# Fitting a minibinder to a YkgJ family cysteine cluster protein

This site on the YkgJ family cysteine cluster protein from a Deltaproteobacteria bacterium mixes aromatic and aliphatic side chains with charges and exposed backbone. A binder has to cover the greasy parts without leaving buried polar groups unpaired.

Target: MLSLEYIIERYEHLIKKADKTFEETAEKYKEYVRCVLHCADCCHAMFGLFLIEAYYIKNKFDKLDPEVQRAALERAKSADVTLKEIEKKLRAEREKSENTAEQSLSMMRVRCPLLDDNDECILYEYRPLTCRVYGIPTSIHGKAHVCNKSAFKPGSYYPVYNLDEAYQELYYLSRQLLSWEAGKELDKASLLISMSKCISTPTDQLLAEVFK

Starting 67-residue minibinder: DETYRVIAFAEFLKKSAKPSKSEEEYEEISELVEEIQKVVSDEDGSWEKAGVLLQKLFFVLSAKPPN

Folding the sequences together gives this model.
């Protein structure tokens, strides 16, 4: 049985490795990497959190200044409203059969509760994995992808960060976290948690519940 | 019930992406959606890969190939 400390150390190793890859790519390909202070494009994407990420972030969130916590929780309420509007739209589309795709995709952007009014992440050091590598070329489904804001040129070969492997490791660490809690429902390690639910839910409840 | 919601959500995202994505990108999205639907429809469905596949889908919807 793995200890909680070991699981957390493995997670910290994974995100430090991702940061190192970002730093190496940003240094070698400076003219192509366009991640600047206050660029918050990835903070409006619908990325979820694996349980290990949510657990880690919640523990750090709880140590923030109470005023910072309250502001983030208010932003989480706004994010929940947006998510509920998306659910209502999904139900409506199921009833109507559909061709409203264009508007619907733009409505799929939800501002992260951790993004403050200055477009700065209040837990920047503790960001989940995807946020750390969004600005460099990544491999998903065996294919390279880049941020819309990057200047990486088509037809050139760049080093890529393997997101397939990273997401599989996050799933694996999430299974081990559930096993440490003596969880019986290891399949719940595959479920994603919204940032809003992460910061709004007590840590013990996160380990006992999954996204839906 | 959760299976039905995930299938419908994945299909909605695929349809929503079609106008703004190239044919190659749409094929990649369609493959991911098919994988998600298979994983969540499995009667013995562990849902083992569901979150991994959904996260990949979210990423592909947000990013683009370097072409």
């Amino acid at each position: 049985m793995l200890s909680l400390e070991y699981i957390i150390e493995r997670y910290e190793h994974l995100i430090k490795k991702a940061d190192k890859t970002f730093e190496e790519t940003a240094e070698k390909y400076k003219e192509y990497v366009r991640c600047v202070l206050h660029c918050a494009d990835c903070c409006h994407a619908m990325f979820g959190l694996f349980l290990i990420e949510a657990y880690y972030i919640k523990n750090k969130f709880d140590k923030l200044d109470p005023e910072v916590q309250r502001a983030a929780l208010e932003r989480a309420k706004s994010a929940d409203v947006t998510l509920k509007e998306i659910e209502k739209k999904l139900r409506a589309e199921r009833e109507k059969s559909e061709n409203t795709a264009e508007q619907s995709l733009s409505m799929m952007r939800v501002r992260c509760p951790l993004l403050d009014d200055n477009d700065e992440c209040i837990l920047y050091e503790y960001r989940p994995l995807t946020c750390r590598v969004y600005g460099i070329p990544t491999s998903i489904h065996g294919k390279a992808h880049v941020c819309n804001k990057s200047a990486f040129k088509p037809g050139s070969y760049y080093p890529v960060y393997n997101l397939d492997e990273a997401y599989q490791e996050l799933y694996y660490l999430s299974r081990q976290l559930l096993s440490w809690e003596a969880g019986k429902e290891l399949d719940k390690a595959s479920l994603l948690i919204s940032m809003s639910k992460c910061i709004s839910t007590p840590t013990d409840q996160l380990l006992a519940e999954v996204f839906k | 019930d959760e299976t039905y919601r995930v299938i419908a959500f994945a299909e909605f995202l695929k349809k929503s992406a079609k106008p703004s994505k190239s044919e190659e990108e749409y094929e990649e999205i369609s493959e991911l959606v098919e994988e998600i639907q298979k994983v969540v429809s499995d009667e013995d469905g562990s849902w083992e890969k569901a979150g991994v596949l959904l996260q990949k889908l979210f990423f592909v919807l947000s990013a683009k190939p370097p072409n």

All structures and outcomes here are computed, and none has been checked by experiment. Each step mutates the binder's working design, and mutations carry forward only when predicted binding improves.

## Step 1: Gln55Phe, Lys64Tyr

Phenylalanine goes in place of Gln55, which hydrogen-bonds to the backbone of target Gly48, and tyrosine in place of Lys64, which pairs backbones with target Val146. Predicted binding is far weaker, and no reliable complex emerges. Losing the glutamine's polar contact may contribute.

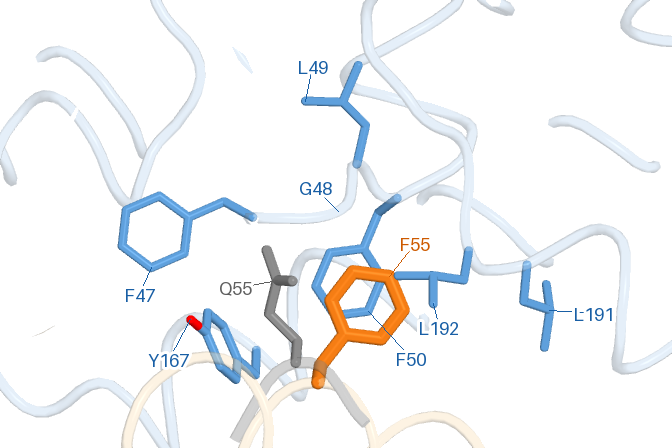
Phenylalanine (orange) in place of Gln55 (gray), with target residues including Phe47, Gly48 and Tyr167 in blue. Here and below, any dashes link polar atoms that lie close in one sampled model; the text goes by what most predictions agree on, which may be fewer bonds.

## Step 2: Ser16Tyr, Glu48Lys

The binder takes tyrosine in place of Ser16 and lysine in place of Glu48, which touch target Ser104 and Tyr171 respectively. Computed binding holds steady. The tyrosine meets target Met108 and the lysine target Asp187, apparently an even trade.

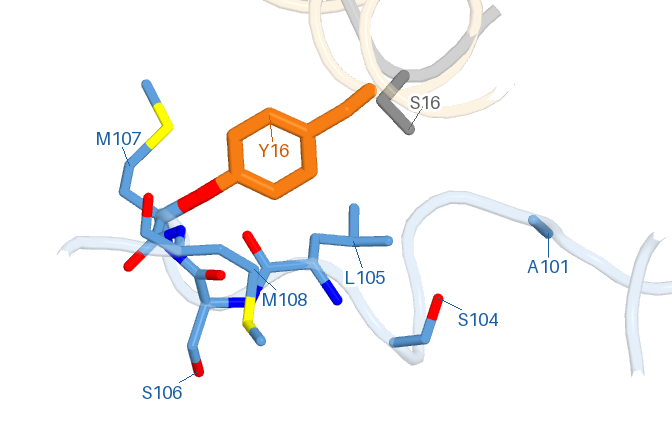
Tyrosine in place of Ser16, near target Ser104 and Met108.

## Step 3: Ser16Asp, Val52Thr

Aspartate comes in place of Ser16, beside target Ser104, and threonine in place of Val52, which rests on target Phe50, Tyr167 and Tyr171. Predicted affinity falls. The aspartate hydrogen-bonds to Ser104, but the threonine only grazes the rings, which probably suit a methyl better than a hydroxyl.

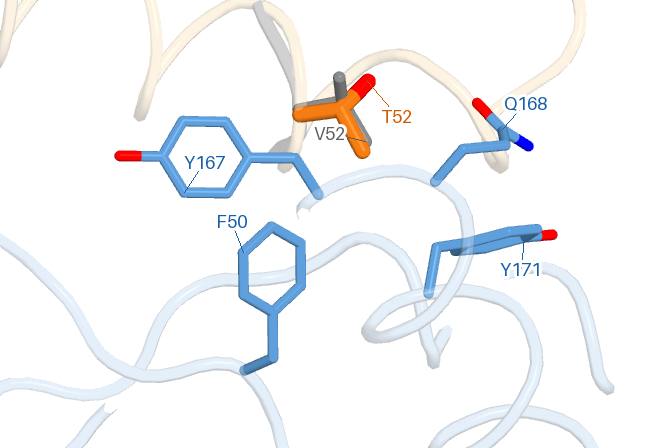
Threonine in place of Val52, near target Phe50, Tyr167 and Tyr171.

## Step 4: Arg5Asn, Phe9Tyr, Ala63Val

This step puts asparagine in place of Arg5, which has no steady partner, tyrosine in place of Phe9, on target Leu90, and valine in place of Ala63, which skims target His145. Predicted binding is essentially unchanged. The tyrosine adds target Met108 and the valine settles against target Tyr134, His145 and Val146, without evident benefit.

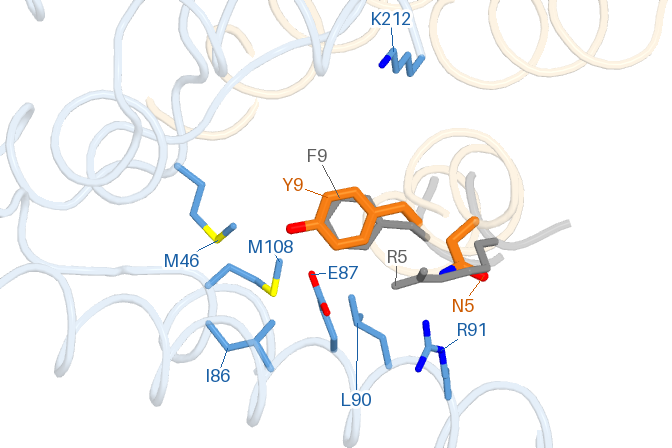
Tyrosine in place of Phe9 and asparagine in place of Arg5, near target Leu90, Arg91 and Met108.

## Step 5: Pro19Ala, Leu54Ile, Val60Ala

Alanine stands in place of both Pro19, on target Ala101, and Val60, on target Ile140 and His145, with isoleucine in place of Leu54, which brushes target Leu192. Predicted affinity stays level. Binder Ala19 meets target Glu102, and closer packing at 54 may offset looser packing at 60.

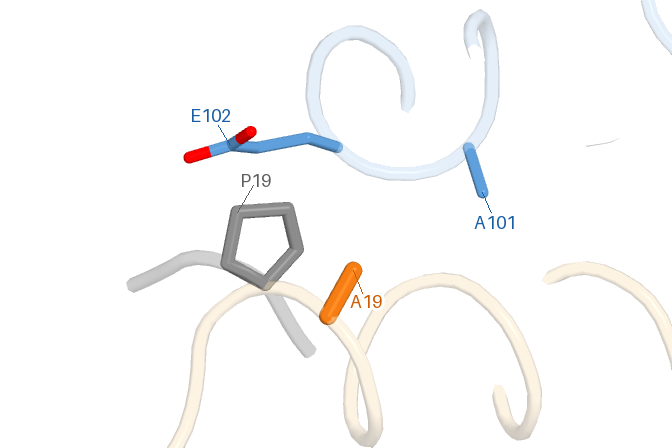
Alanine in place of Pro19, near target Ala101 and Glu102.

## Step 6: Phe9Ile, Phe59Leu, Lys64Glu

The mutations are isoleucine in place of Phe9, on target Leu90; leucine in place of Phe59, among target Phe47, Ile140 and Leu163; and glutamate in place of Lys64, on target Asn148. Computed binding goes down sharply, leaving no dependable pose. Lost aromatic packing or the reversed charge could be responsible.

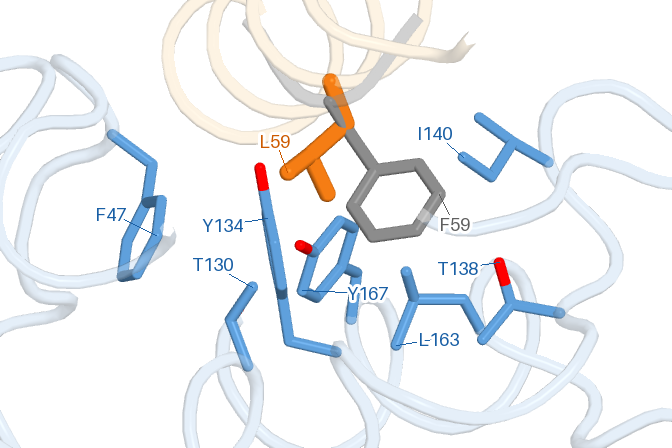
Leucine in place of Phe59, near target Phe47, Ile140 and Leu163.

## Step 7: Val52Ala, Ser62Tyr

Alanine goes in place of Val52, on the target's aromatic patch, and tyrosine in place of Ser62, whose backbone hydrogen-bonds to target Tyr134 and Asn148. The pair is predicted to diminish binding. The alanine reaches only target Phe50, while the tyrosine trades those bonds for others to the backbone of target Met46 and Met108. Either change could be costly.

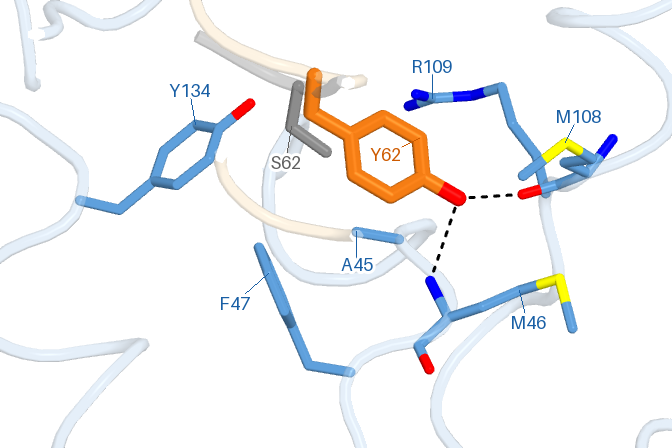
Tyrosine in place of Ser62, near target Met46, Met108 and Tyr134.

## Step 8: Leu54Ile, Phe58Leu

Isoleucine in place of Leu54, at the edge of target Leu192, accompanies leucine in place of Phe58, which covers target Met46, Phe47 and Leu192. Computed binding hardly moves. Position 58 releases Leu192 as position 54 picks it up, perhaps compensating.

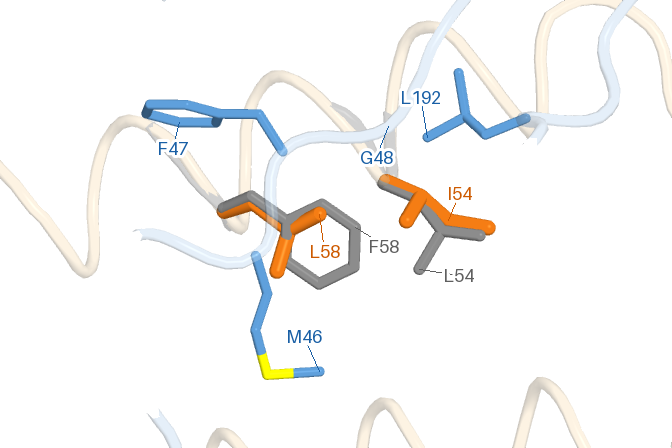
Leucine in place of Phe58 and isoleucine in place of Leu54, near target Met46, Phe47 and Leu192.

## Step 9: Glu28His, Gln55Phe

Histidine comes in place of Glu28, which hydrogen-bonds to target His145, and phenylalanine in place of Gln55, the partner of target Gly48. Predicted affinity falls steeply, with no credible placement of the binder. Together with step 1, this suggests that a ring fits poorly at 55, though neither step isolates it.

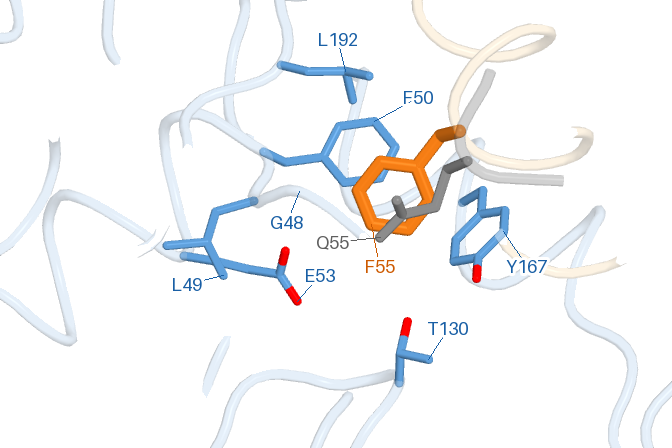
Phenylalanine in place of Gln55, near target Gly48, Phe50 and Thr130.

## Step 10: Ala8Leu, Ser62Asn

The binder receives leucine in place of Ala8, just reaching target Leu90, and asparagine in place of Ser62, on target Tyr134. Predicted binding is about the same. The leucine lies against target Leu90 and Arg94, and the asparagine adds hydrogen bonds to target Ala45 and Arg109. Such bonds may only repay the cost of shedding water.

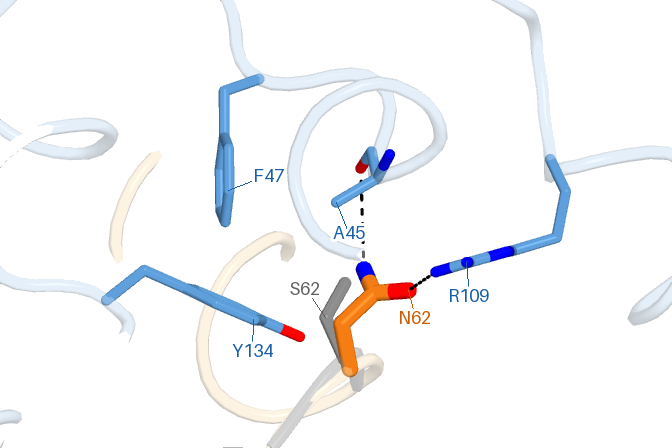
Asparagine in place of Ser62, near target Ala45 and Arg109.

## Step 11: Phe12Leu, Leu32Pro, Glu35Tyr

Leucine goes in place of Phe12, on target Leu90 and Met108, with proline in place of Leu32 and tyrosine in place of Glu35, both partners of target His141. The set is expected to reduce affinity greatly. No trustworthy complex results, plausibly because proline, lacking a backbone NH, disrupts the binder's second helix.

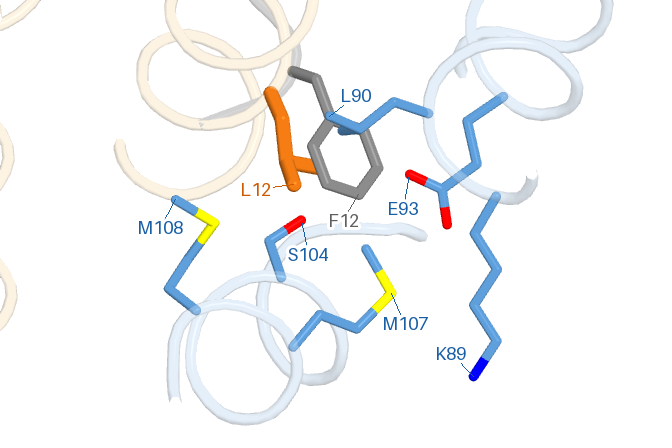
Leucine in place of Phe12, near target Leu90, Glu93 and Met108.

## Step 12: Ala17Gln, Pro19Lys

Glutamine in place of Ala17, which grazes target Leu105, joins lysine in place of Pro19, on target Ala101. Computed binding goes down. Neither new side chain finds a firm partner, and binder Gln55 loses target Phe47, so looser packing may be the cause.

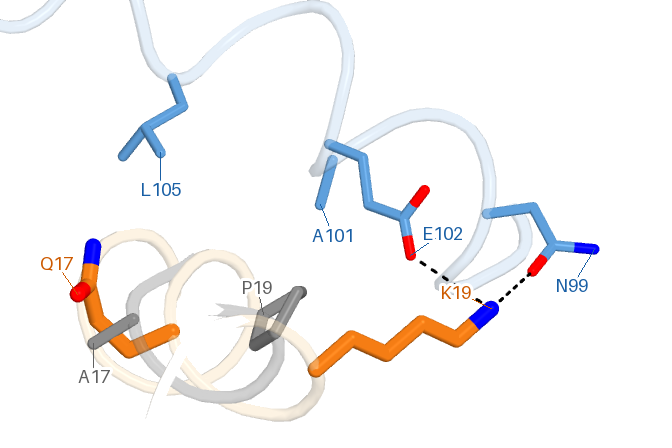
Lysine in place of Pro19 and glutamine in place of Ala17, near target Asn99, Ala101 and Leu105.

## Step 13: Tyr4Trp, Asn67Asp

Tryptophan comes in place of Tyr4, against target Arg94, and aspartate in place of Asn67, against target Pro154. Predicted affinity rises, and both enter the working design. Their partners stay the same, so the contacts offer little explanation, though a broader ring may stack better on arginine.

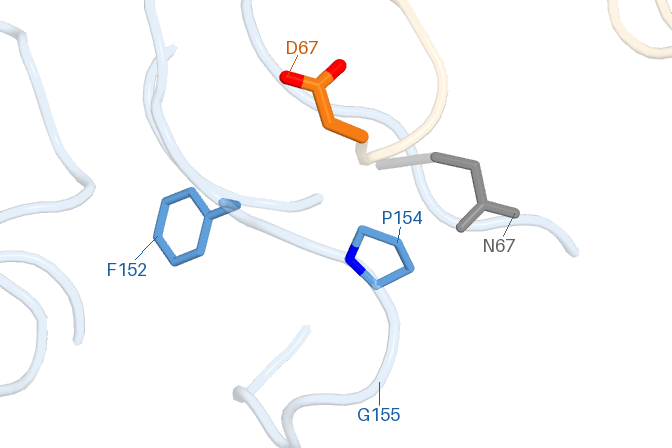
Aspartate in place of Asn67, near target Phe152 and Pro154.

## Step 14: Ser62Tyr, Asp67Phe

This step puts tyrosine in place of Ser62, now also touching target Phe47, and phenylalanine in place of Asp67, on target Pro154. Predicted binding is weaker. The phenylalanine shifts to target Ala144, and position 62 loses its backbone bond to target Asn148, as in step 7. A bulky ring there may displace the binder's backbone.

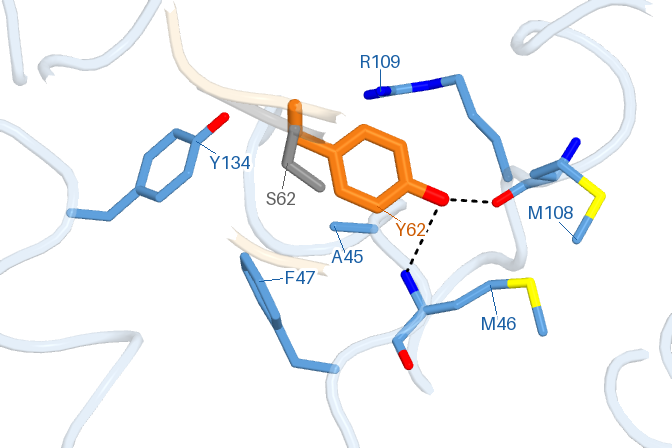
Tyrosine in place of Ser62, near target Ala45, Phe47 and Tyr134.

## Step 15: Ser16Leu, Phe59Ile, Pro65Asn

The mutations are leucine in place of Ser16, now on target Leu105; isoleucine in place of Phe59, among target Phe47, Ile140 and Leu163; and asparagine in place of Pro65, which skims target Ala144 and Val146. They are predicted to boost binding and are kept. The leucine spreads across target Gln103 to Leu105, Met107 and Met108, the isoleucine stays in the pocket, and the asparagine hydrogen-bonds to target His145. Extra burial at 16 is a plausible contributor, but is not isolated.

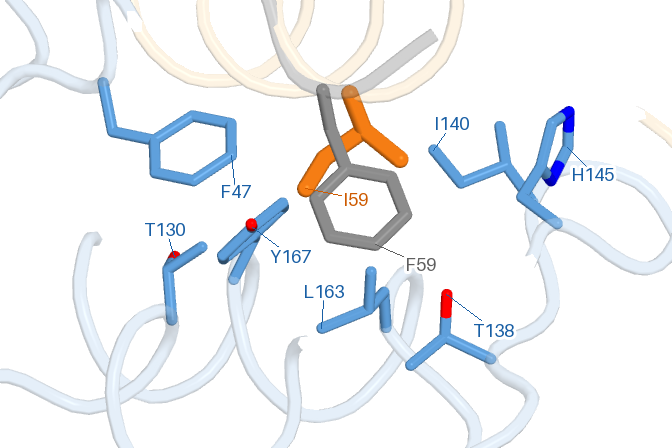
Isoleucine in place of Phe59, near target Phe47, Ile140 and Tyr167.

## Step 16: Ser20Asp, Leu54His

Aspartate goes in place of Ser20 and histidine in place of Leu54, which lightly touch target Leu105 and Leu192 respectively. Computed binding goes up, and both are kept. The histidine remains peripheral, while the aspartate hydrogen-bonds to the backbone of Leu105. That bond may help, as may a new one between binder Lys49 and target Gln168.

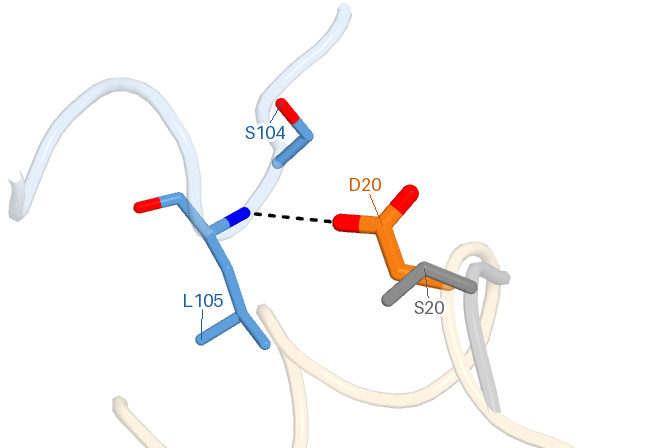
Aspartate in place of Ser20, near target Ser104 and Leu105.

## The resulting design

The best design combines the mutations of steps 13, 15 and 16. Its modelled interface is confident, and its predicted binding is far stronger than at the start.

Final sequence: DETWRVIAFAEFLKKLAKPDKSEEEYEEISELVEEIQKVVSDEDGSWEKAGVLHQKLFIVLSAKNPD

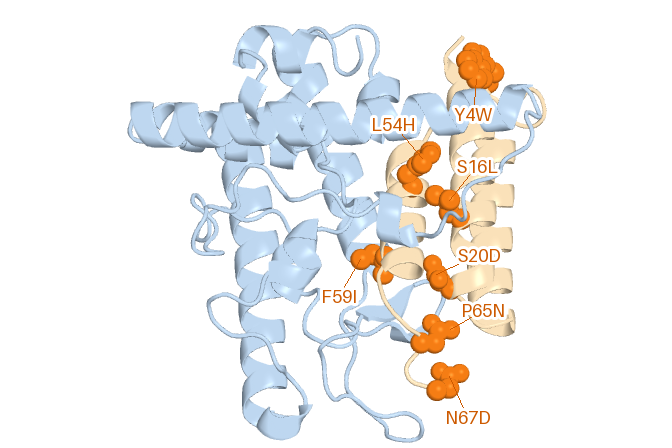
The final complex, with the target pale blue, the binder pale orange and side chains that differ from the start as orange spheres.

## What this target wants

The binder's third helix carries the core of the modelled interface. The predictions favor valine at 52 on the target's aromatic patch, glutamine at 55 to satisfy target Gly48 and Thr130, and hydrophobic side chains at 58 and 59, which need not be aromatic. Binder Lys56 pairs with target Asp164, and a compact polar residue at 62 preserves backbone bonds to target Tyr134 and Asn148.

Along the first helix, the favored design has tryptophan at 4, aromatic rings at 9 and 12, leucine at 16 against the target's methionines, and aspartate at 20 facing exposed backbone. The predictions disfavor designs with a ring at 55 or 62, alanine or threonine at 52, or proline within the second helix. Because every step combines mutations, each of these preferences is an inference.